# Designing a minibinder against arsenite methyltransferase

A tyrosine on a loop of bacterial arsenite methyltransferase lies between the two helices of the 67-residue starting binder, and both helices touch it. Beside it are a nonpolar patch and a helix bearing positive charges. All structures and outcomes here are model predictions, untested by experiment.

Target sequence: MRLELKEDSSVLEVGPGPGYFSIPIAKRLQTGRLVLADIQQEMLEYARKRIQKKRIENVDYYLCDGKKIDLQDESFDRIFMVTVIGEIENKQDYIREFYRLMKKDGIISISELAGDPDKLTISEVKDLFENSGFEFYKIYGNDKNYTINFVKK

Starting binder: MKKNKDKKERELAELILKPAAKALEFLYQQSKSGDPDPEFVKEIAEDIEEDLEEIEKLYRELEKRKQ

The two are predicted to dock like this:
């Protein structure tokens, strides 16, 4: 798994949609927690119902207002998003929020897939995150399909 | 009012199809890398199948309401 999870990690998933990635991640956090953040109330409710039906209890839900994420500073070990960064309108503002929210030495992971009309290139994502204080850590794949990880130092 | 609700349900179903397609593409890319996680694949595939079944049922119900 490209997130390098620990069982006690505190994880934020941005834009989880119906929760397809959320459920296997939550199951791996035996003593940790997962927070799902989305601007779409309908999607959070959909994911919540699925997660509750599976009796997964270590997930919290946060409805974003599109401006900031009002959660505690330095509370997450991992932040990840799949095909979401290109959809964020105020990217630099949100990346500064991710920096604030992440613990020192935490990992933020950005995945993009071919066919997404909002897809950013590796260079574009790298520039955005490094300009906000993140350090490049590791990359998987290529400009077509990639996961790029950054670290907060 | 009733027709607007049916349109909203169709729009929600379509909103699920796009993430489902993205999740399948992600699984395909992991398979090509030669190091897939079989439990990760199984769980995602089962949830996608469940959603497709629910979407199919919804479309059949909406068809019946059209007369």
């Amino acid at each position: 798994m490209r997130l390098e999870l620990k069982e006690d990690s505190s994880v934020l998933e941005v834009g989880p949609g119906p929760g397809y990635f959320s459920i296997p991640i939550a199951k791996r956090l035996q003593t940790g927690r997962l927070v799902l953040a989305d601007i779409q109330q309908e999607m959070l409710e959909y994911a919540r119902k699925r997660i509750q039906k599976k009796r997964i209890e270590n997930v919290d839900y946060y409805l974003c207002d599109g401006k900031k994420i009002d959660l505690q500073d330095e509370s997450f070990d991992r932040i990840f998003m799949v095909t979401v960064i290109g959809e964020i309108e105020n990217k630099q503002d949100y990346i500064r929020e991710f920096y604030r929210l992440m613990k020192k030495d935490g990992i933020i992971s950005i995945s993009e897939l071919a066919g997404d009309p909002d897809k950013l290139t590796i260079s574009e994502v790298k520039d955005l995150f490094e300009n906000s204080g993140f350090e490049f850590y590791k990359i998987y794949g290529n400009d077509k399909n990639y996961t790029i990880n950054f670290v907060k130092k | 009012m009733k027709k607007n609700k049916d349109k909203k349900e169709r729009e929600l179903a379509e909103l699920i199809l796009k993430p489902a397609a993205k999740a399948l593409e992600f699984l395909y890319q992991q398979s090509k890398s030669g190091d897939p996680d079989p439990e990760f694949v199984k769980e995602i595939a089962e949830d996608i199948e469940e959603d497709l079944e629910e979407i199919e049922k919804l479309y059949r119900e909406l068809e019946k309401r059209k007369q």

That tyrosine is the target's Tyr20. Each trial modifies the parent, the best design so far, and is compared with it. Substituted residues are always the binder's, and the residues they touch are the target's.

## Around Tyr20 and the binder's first helix

Trial 1 puts valine in place of Ile44, which touches Tyr20, Phe21 and Pro24, and histidine in place of Asp51, which hydrogen-bonds to Tyr20 and Tyr46 and pairs with Arg50. The pair is predicted to make the binder bind better, and this becomes the parent. Val44 gives up Pro24. His51 keeps both hydrogen bonds and rests against Arg50, so a polar ring may suit this pocket better than a carboxylate.

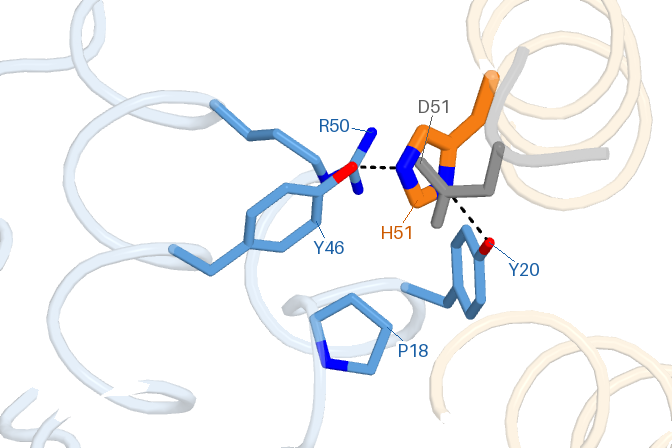
Histidine in place of Asp51, with the old side chain gray, the new one orange, and target Pro18, Tyr20, Tyr46 and Arg50 blue. In every panel, a dashed line is a polar contact in that particular model; the text goes by what most predictions agree on, which may be fewer bonds.

Trial 2 has isoleucine in place of Ala20, against Tyr20, and threonine in place of Phe26, which spans Phe21, Val82, Ser111 and Leu113. With these, predicted affinity decreases. Ile20 still meets Tyr20, but Thr26 reaches only Phe21, probably leaving a largely nonpolar hollow underfilled.

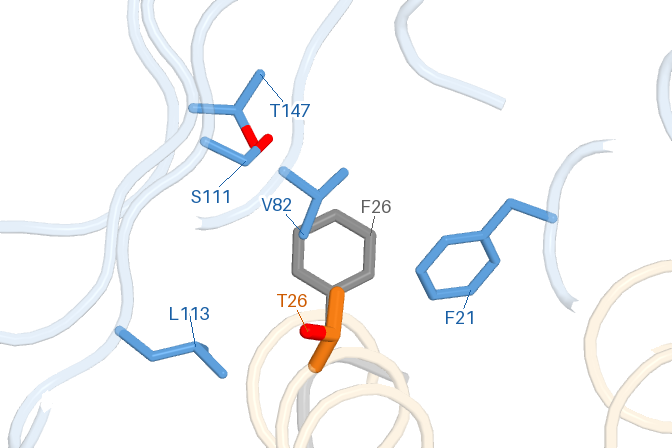
Threonine in place of Phe26, with target Phe21, Val82, Ser111 and Leu113.

Trial 3 tries isoleucine in place of both Leu12, which lies on Tyr46, and Gln30, which lies on Arg2. This greatly weakens modelled affinity. Ile30 stays on Arg2, while Ile12 has no lasting contact, perhaps because branching near the backbone shortens its reach.

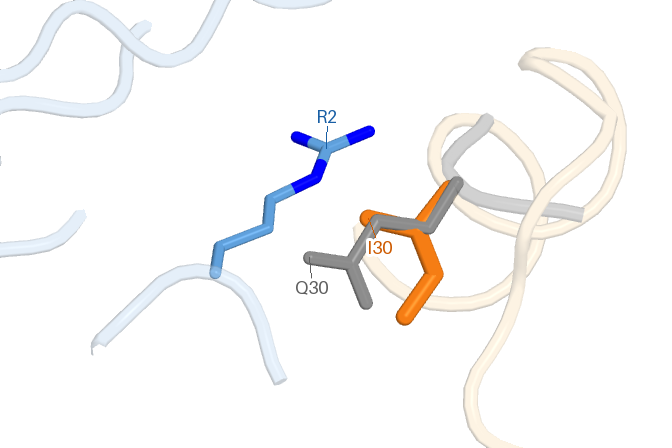
Isoleucine in place of Gln30, with target Arg2.

Trial 4 uses threonine in place of Gln30, beside Arg2, and glutamine in place of Glu39, which grazes Arg28. Computed binding strength seems lower than the parent's. The contacts are unchanged and do not explain the drop.

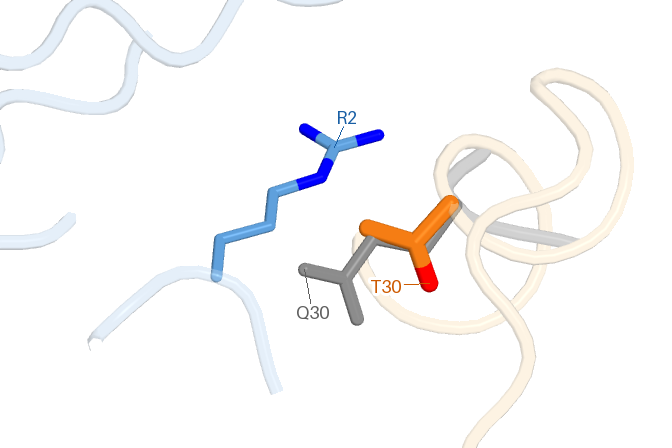
Threonine in place of Gln30, with target Arg2.

## The Phe21 patch and the Tyr46 pocket

Trial 5 places valine in place of Ala23 (on Tyr20 and Phe21), aspartate in place of Glu25 (on Leu113), methionine in place of Glu39 (near Arg28) and histidine in place of Phe40 (on Met1, Phe21, Pro24 and Ile25). This sequence is predicted to bind far more loosely. It has no reliable placement on the target, though a more polar ring on a nonpolar patch is one plausible cause.

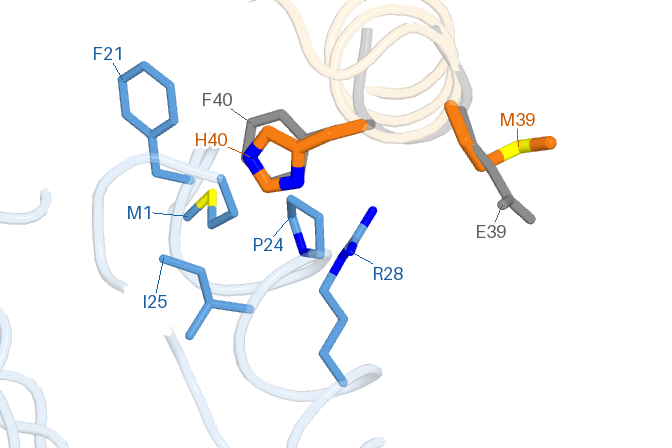
Histidine in place of Phe40 and methionine in place of Glu39, with target Phe21, Pro24 and Arg28.

Trial 6 combines isoleucine in place of Ala20, on Tyr20, with tyrosine in place of Phe40, on the Phe21 patch. With both present, the binder's hold is expected to loosen. Tyr40 trades Ile25 for Arg28, and binder Val44 loses Tyr20. Ile20, also present in trial 2, may crowd that tyrosine.

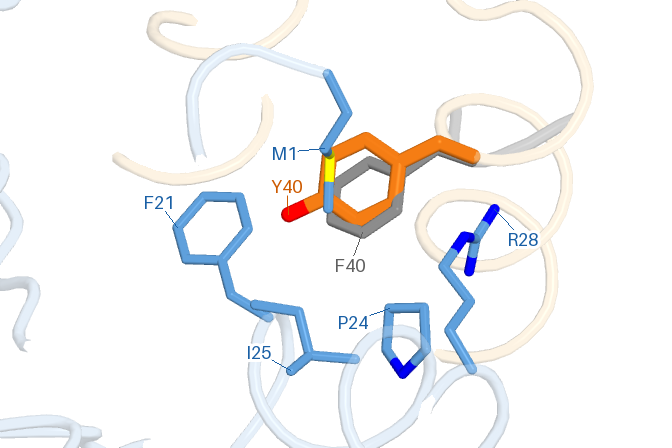
Tyrosine in place of Phe40, with target Phe21, Pro24, Ile25 and Arg28.

Trial 7 introduces leucine in place of Ala20 (on Tyr20), tyrosine in place of both Gln30 (on Arg2) and Asp37 (grazing Met1), and tryptophan in place of His51 (bonded to Tyr20 and Tyr46). These make the binder bind much worse in the model. No dependable complex emerges, possibly because the larger side chains leave Tyr20 too little room.

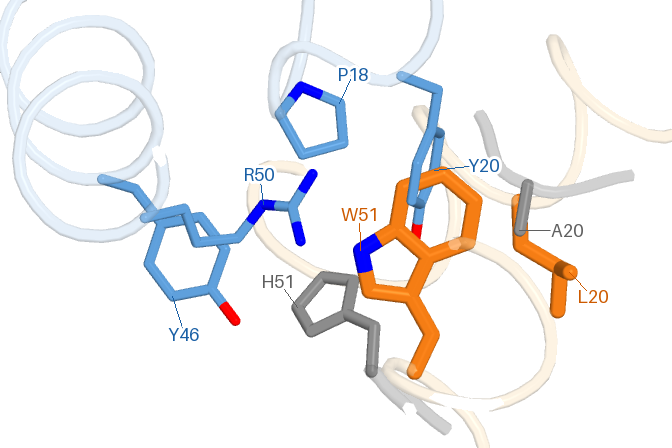
Tryptophan in place of His51 and leucine in place of Ala20, laid onto the parent's pose, with target Tyr20 and Tyr46.

Trial 8 has asparagine in place of both Phe26, in its hollow beside Phe21, and His51, against Tyr20 and Tyr46. In that event, affinity is predicted to decrease. Asn26 loses Val82 and Ser111. Asn51 hydrogen-bonds to both tyrosines and Arg50 but no longer packs against Tyr46, suggesting that hydrogen bonds do not make up for the lost ring surfaces.

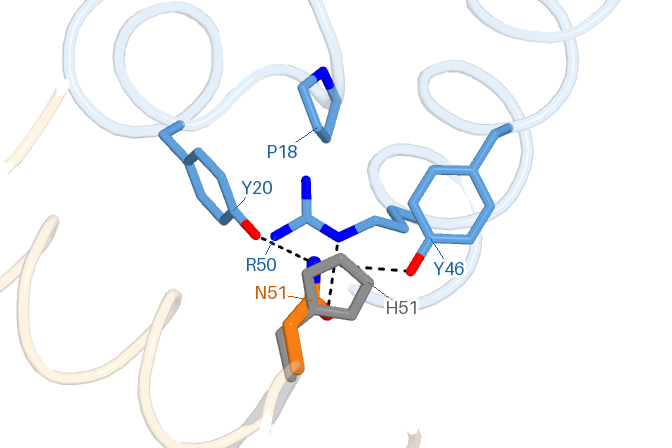
Asparagine in place of His51, with target Tyr20, Tyr46 and Arg50.

## The charged edges

Trial 9 brings methionine in place of Pro19 (on Pro18), asparagine in place of Asp37 (near Met1), serine in place of Asp47 (on Tyr20, paired with Arg50 and Lys54) and aspartate in place of Glu54 (paired with Lys53). The set sharply weakens predicted affinity. Met19 spreads to Gly17 and Tyr20, Ser47 forms no salt bridges, and Asp54 turns to Tyr46 and Arg50. Binder His51 loses its hydrogen bonds to the tyrosines, which may be the main cost.

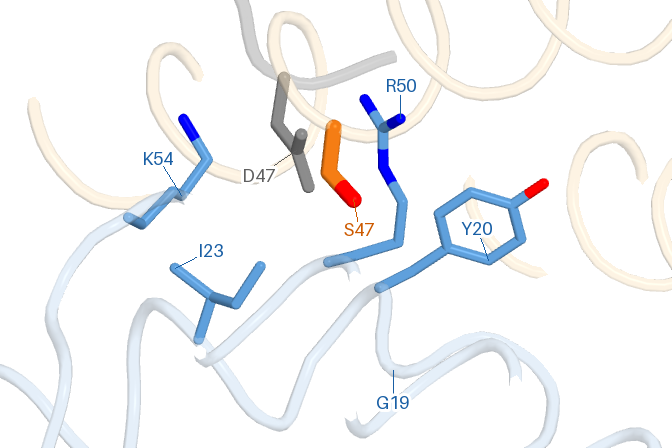
Serine in place of Asp47, with target Tyr20, Arg50 and Lys54.

Trial 10 carries alanine in place of Lys22 (paired with Asp116), glutamate in place of Phe40 (on the Phe21 patch), glycine in place of Ile48 (on Tyr20) and arginine in place of Glu50 (paired with Lys54). Modelled binding strength is far below the parent's. Glu40 abandons the patch for Arg28, Gly48 meets Tyr20 through its backbone, and the salt bridges at 22 and 50 vanish. Lost nonpolar packing and lost charge pairing probably add up.

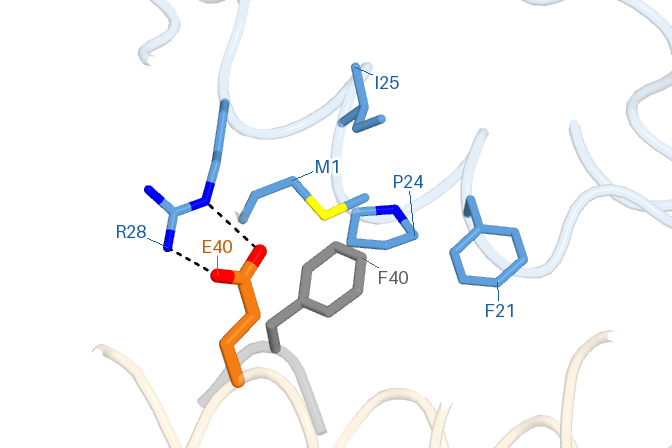
Glutamate in place of Phe40, with target Phe21, Pro24, Ile25 and Arg28.

Trial 11 tests alanine in place of Ile16 (on Tyr46), arginine in place of Gln30 (on Arg2), methionine in place of Ser33 (hydrogen-bonded to Arg2) and glycine in place of Asp47 (paired with Arg50 and Lys54). This sequence is predicted to bind about as tightly, and the parent stays. Ala16 keeps Tyr46, Arg30 sits near a like charge, Met33 finds Gly141, and Gly47's backbone bonds to Arg50. Asp47 appears dispensable, though new salt bridges from binder Lys22 and Asp37 may compensate.

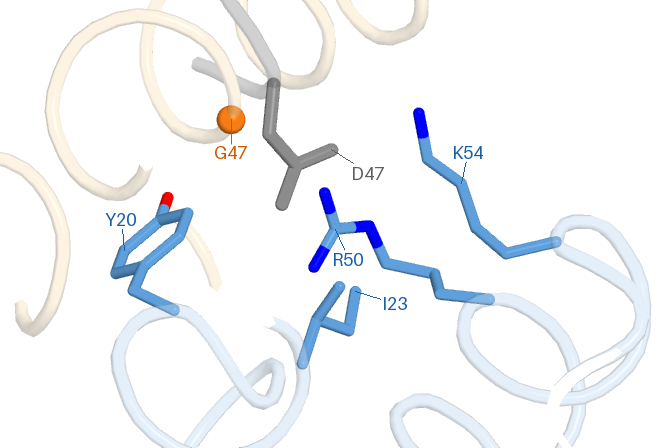
Glycine in place of Asp47, with target Tyr20, Arg50 and Lys54.

Trial 12 uses phenylalanine in place of Leu12, on Tyr46, and glutamate in place of Asp47, paired with Arg50 and Lys54. With these, the modelled hold loosens. Phe12 adds Glu42, and Glu47 keeps both salt bridges while reaching Ile23. The gains do not explain the result, although binder Glu54 shifts from Lys53 to Arg50.

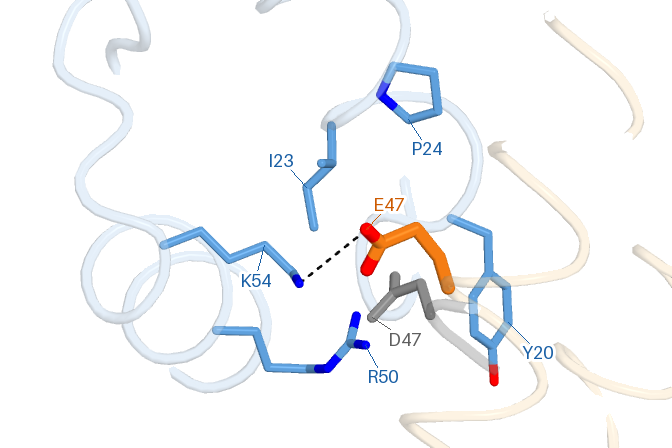
Glutamate in place of Asp47, with target Ile23, Arg50 and Lys54.

## The Pro18 loop, Met43 and Pro24

Trial 13 puts leucine in place of Ala13 (no regular contact), valine in place of Ile16 (on Tyr46), lysine in place of Glu25 (on Leu113) and tyrosine in place of Phe40 (on the Phe21 patch). These are predicted to make the binder bind better, giving a new parent. Leu13 brushes Tyr46, Val16 adds Pro18 and Met43, and Lys25 hydrogen-bonds to the Ala114 backbone. Tyr40 covers the same patch, so the gain may come from the first helix.

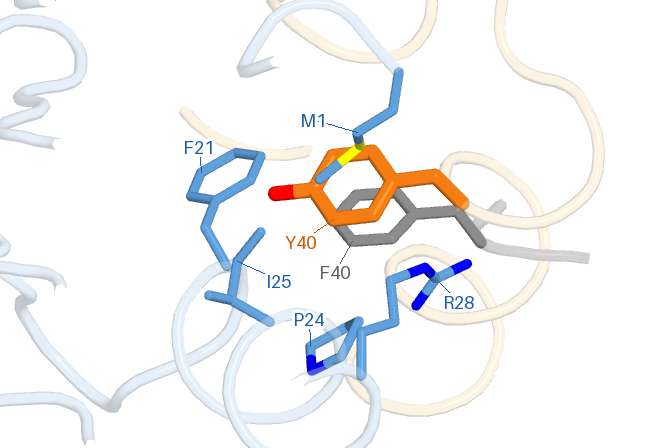
Tyrosine in place of Phe40, with target Met1, Phe21, Pro24 and Ile25.

Trial 14 has glutamine in place of Pro19 (on Pro18), threonine in place of Ala23 (on Tyr20 and Phe21), methionine in place of Pro38 (no regular contact) and phenylalanine in place of Tyr40 (on the Phe21 patch). Predicted affinity increases, and all four are carried forward. Gln19 and Thr23 keep the same partners, Met38 finds none, Phe40 narrows to Phe21 and Pro24, and binder Leu12 gains Met43. The contacts say little here; removing prolines may steady the helices.

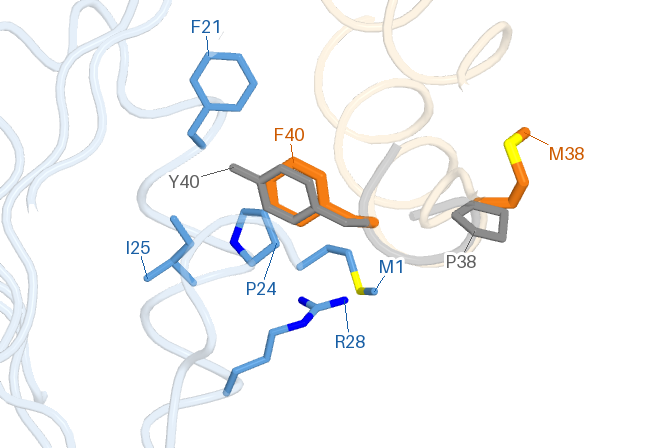
Phenylalanine in place of Tyr40 and methionine in place of Pro38, with target Phe21, Pro24 and Arg28.

Trial 15 tries leucine in place of Lys25 (on Leu113), valine in place of Phe40 (on Phe21 and Pro24), glutamine in place of Glu43 (on Pro24, paired with Arg28) and aspartate in place of Glu54 (paired with Lys53). This weakens computed affinity. Leu25 and Asp54 keep their partners, but Val40 misses Pro24 and neutral Gln43 cannot pair with Arg28. Either loss could be responsible.

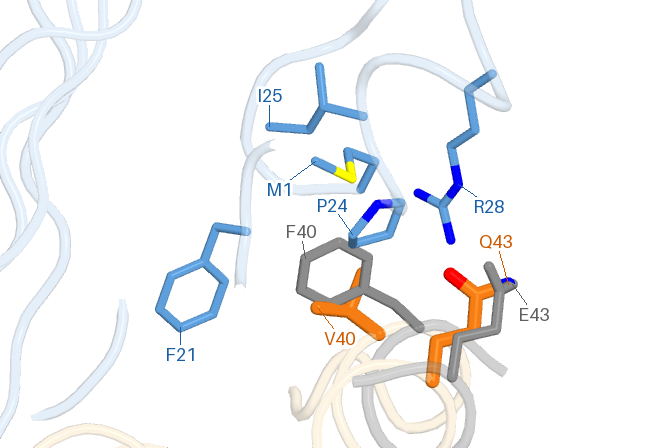
Valine in place of Phe40 and glutamine in place of Glu43, with target Phe21, Pro24 and Arg28.

Trial 16 introduces isoleucine in place of both Lys8 (grazing Glu42) and Glu43 (paired with Arg28), phenylalanine in place of Leu15 (grazing Gln40 and Met43) and proline in place of Glu54 (paired with Lys53). Predicted binding strength seems lower than the parent's. Phe15 settles on Gly17 and Met43, but both salt bridges go, and Pro54 probably strains its helix.

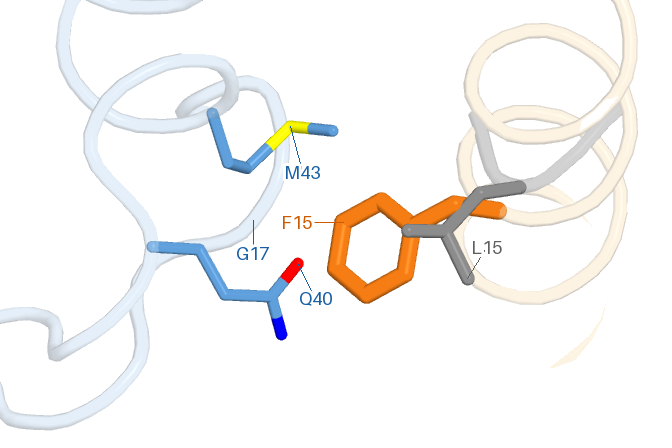
Phenylalanine in place of Leu15, with target Gly17, Gln40 and Met43.

Trial 17 pairs glycine in place of Ala20, on Tyr20, with glutamate in place of Lys22, which bridges to Asp116. This sequence is expected to bind more loosely. Gly20 only skims Tyr20, and Glu22 loses the bridge, likely because an acid is unwelcome near the target's Asp116 and Glu87.

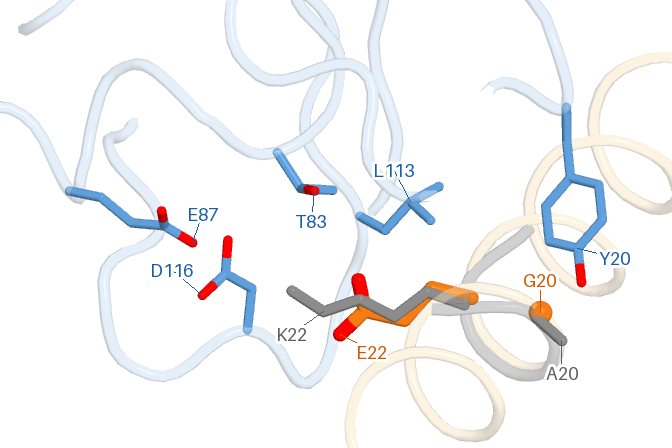
Glutamate in place of Lys22 and glycine in place of Ala20, with target Tyr20, Glu87 and Asp116.

Trial 18 carries glutamate in place of Leu12 (on Glu42, Met43 and Tyr46), lysine in place of Leu13 (brushing Tyr46), serine in place of Glu39 (near Arg28) and isoleucine in place of Val44 (on Tyr20). With these, the predicted hold loosens greatly. Ile44 adds Phe21 and Pro24, but Glu12 keeps only Tyr46, Lys13 makes no lasting contact, and binder Val16 loses Met43. Charges probably fit poorly where the leucines were.

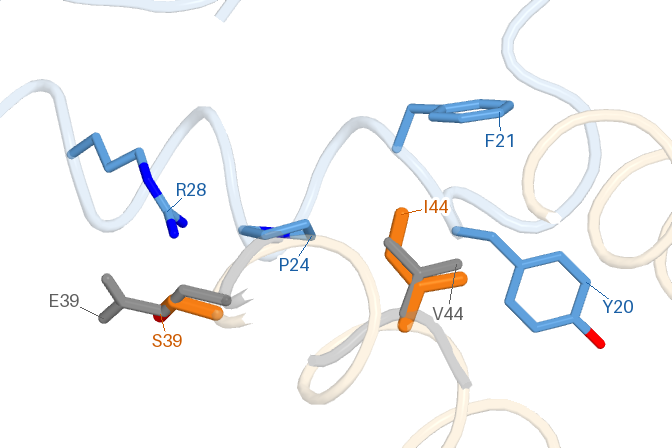
Isoleucine in place of Val44 and serine in place of Glu39, with target Tyr20, Phe21, Pro24 and Arg28.

Trial 19 has isoleucine in place of both Lys8, which grazes Glu42, and Val16, which touches Pro18, Met43 and Tyr46. The binder is predicted to bind about the same, so the parent stays. Both positions keep their partners, suggesting room for an extra carbon at 16.

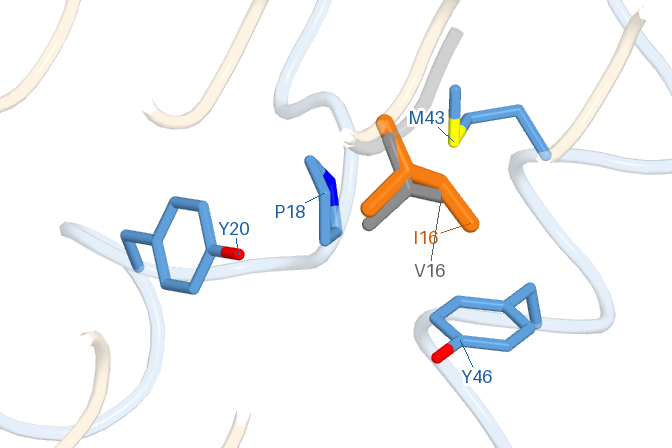
Isoleucine in place of Val16, with target Pro18, Met43 and Tyr46.

## The whole interface

The best design comes from trial 14 and is predicted to bind far better than the start, with a confidently modelled interface. It differs by Leu13, Val16, Gln19, Thr23, Lys25, Met38, Val44 and His51.

Final binder: MKKNKDKKERELLELVLKQAAKTLKFLYQQSKSGDPDMEFVKEVAEDIEEHLEEIEKLYRELEKRKQ

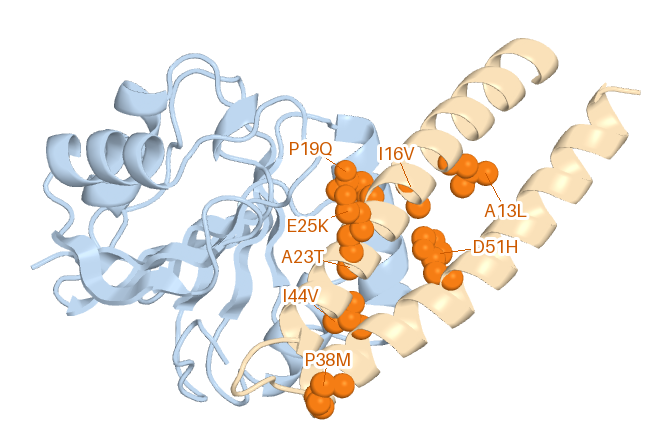
The final complex, with the target pale blue, the binder pale orange, and side chains that differ from the start as orange spheres.

No substitution is tested alone, so preferences at single positions are inferences. The predictions favor enclosing the target's Tyr20 with binder Ala20, Thr23, Val44 and Ile48, while His51 offers both a ring and hydrogen bonds to Tyr20 and Tyr46. They favor aromatic rings at binder positions 26 and 40 over the target's Phe21, with phenylalanine or tyrosine workable at 40. Against the target's Met43 and Tyr46, they favor leucine at 12 and valine or isoleucine at 16.

At the edges, the favored designs match charge: binder Lys22 faces Asp116, and binder Glu43, Glu50 and Glu54 face Arg28, Lys54 and Lys53. The acid at 47 seems less important. The predictions argue against anything larger or smaller than alanine at binder position 20, small or strongly polar residues at 26 and 40, charges at 12 and 13, and an acid at 22.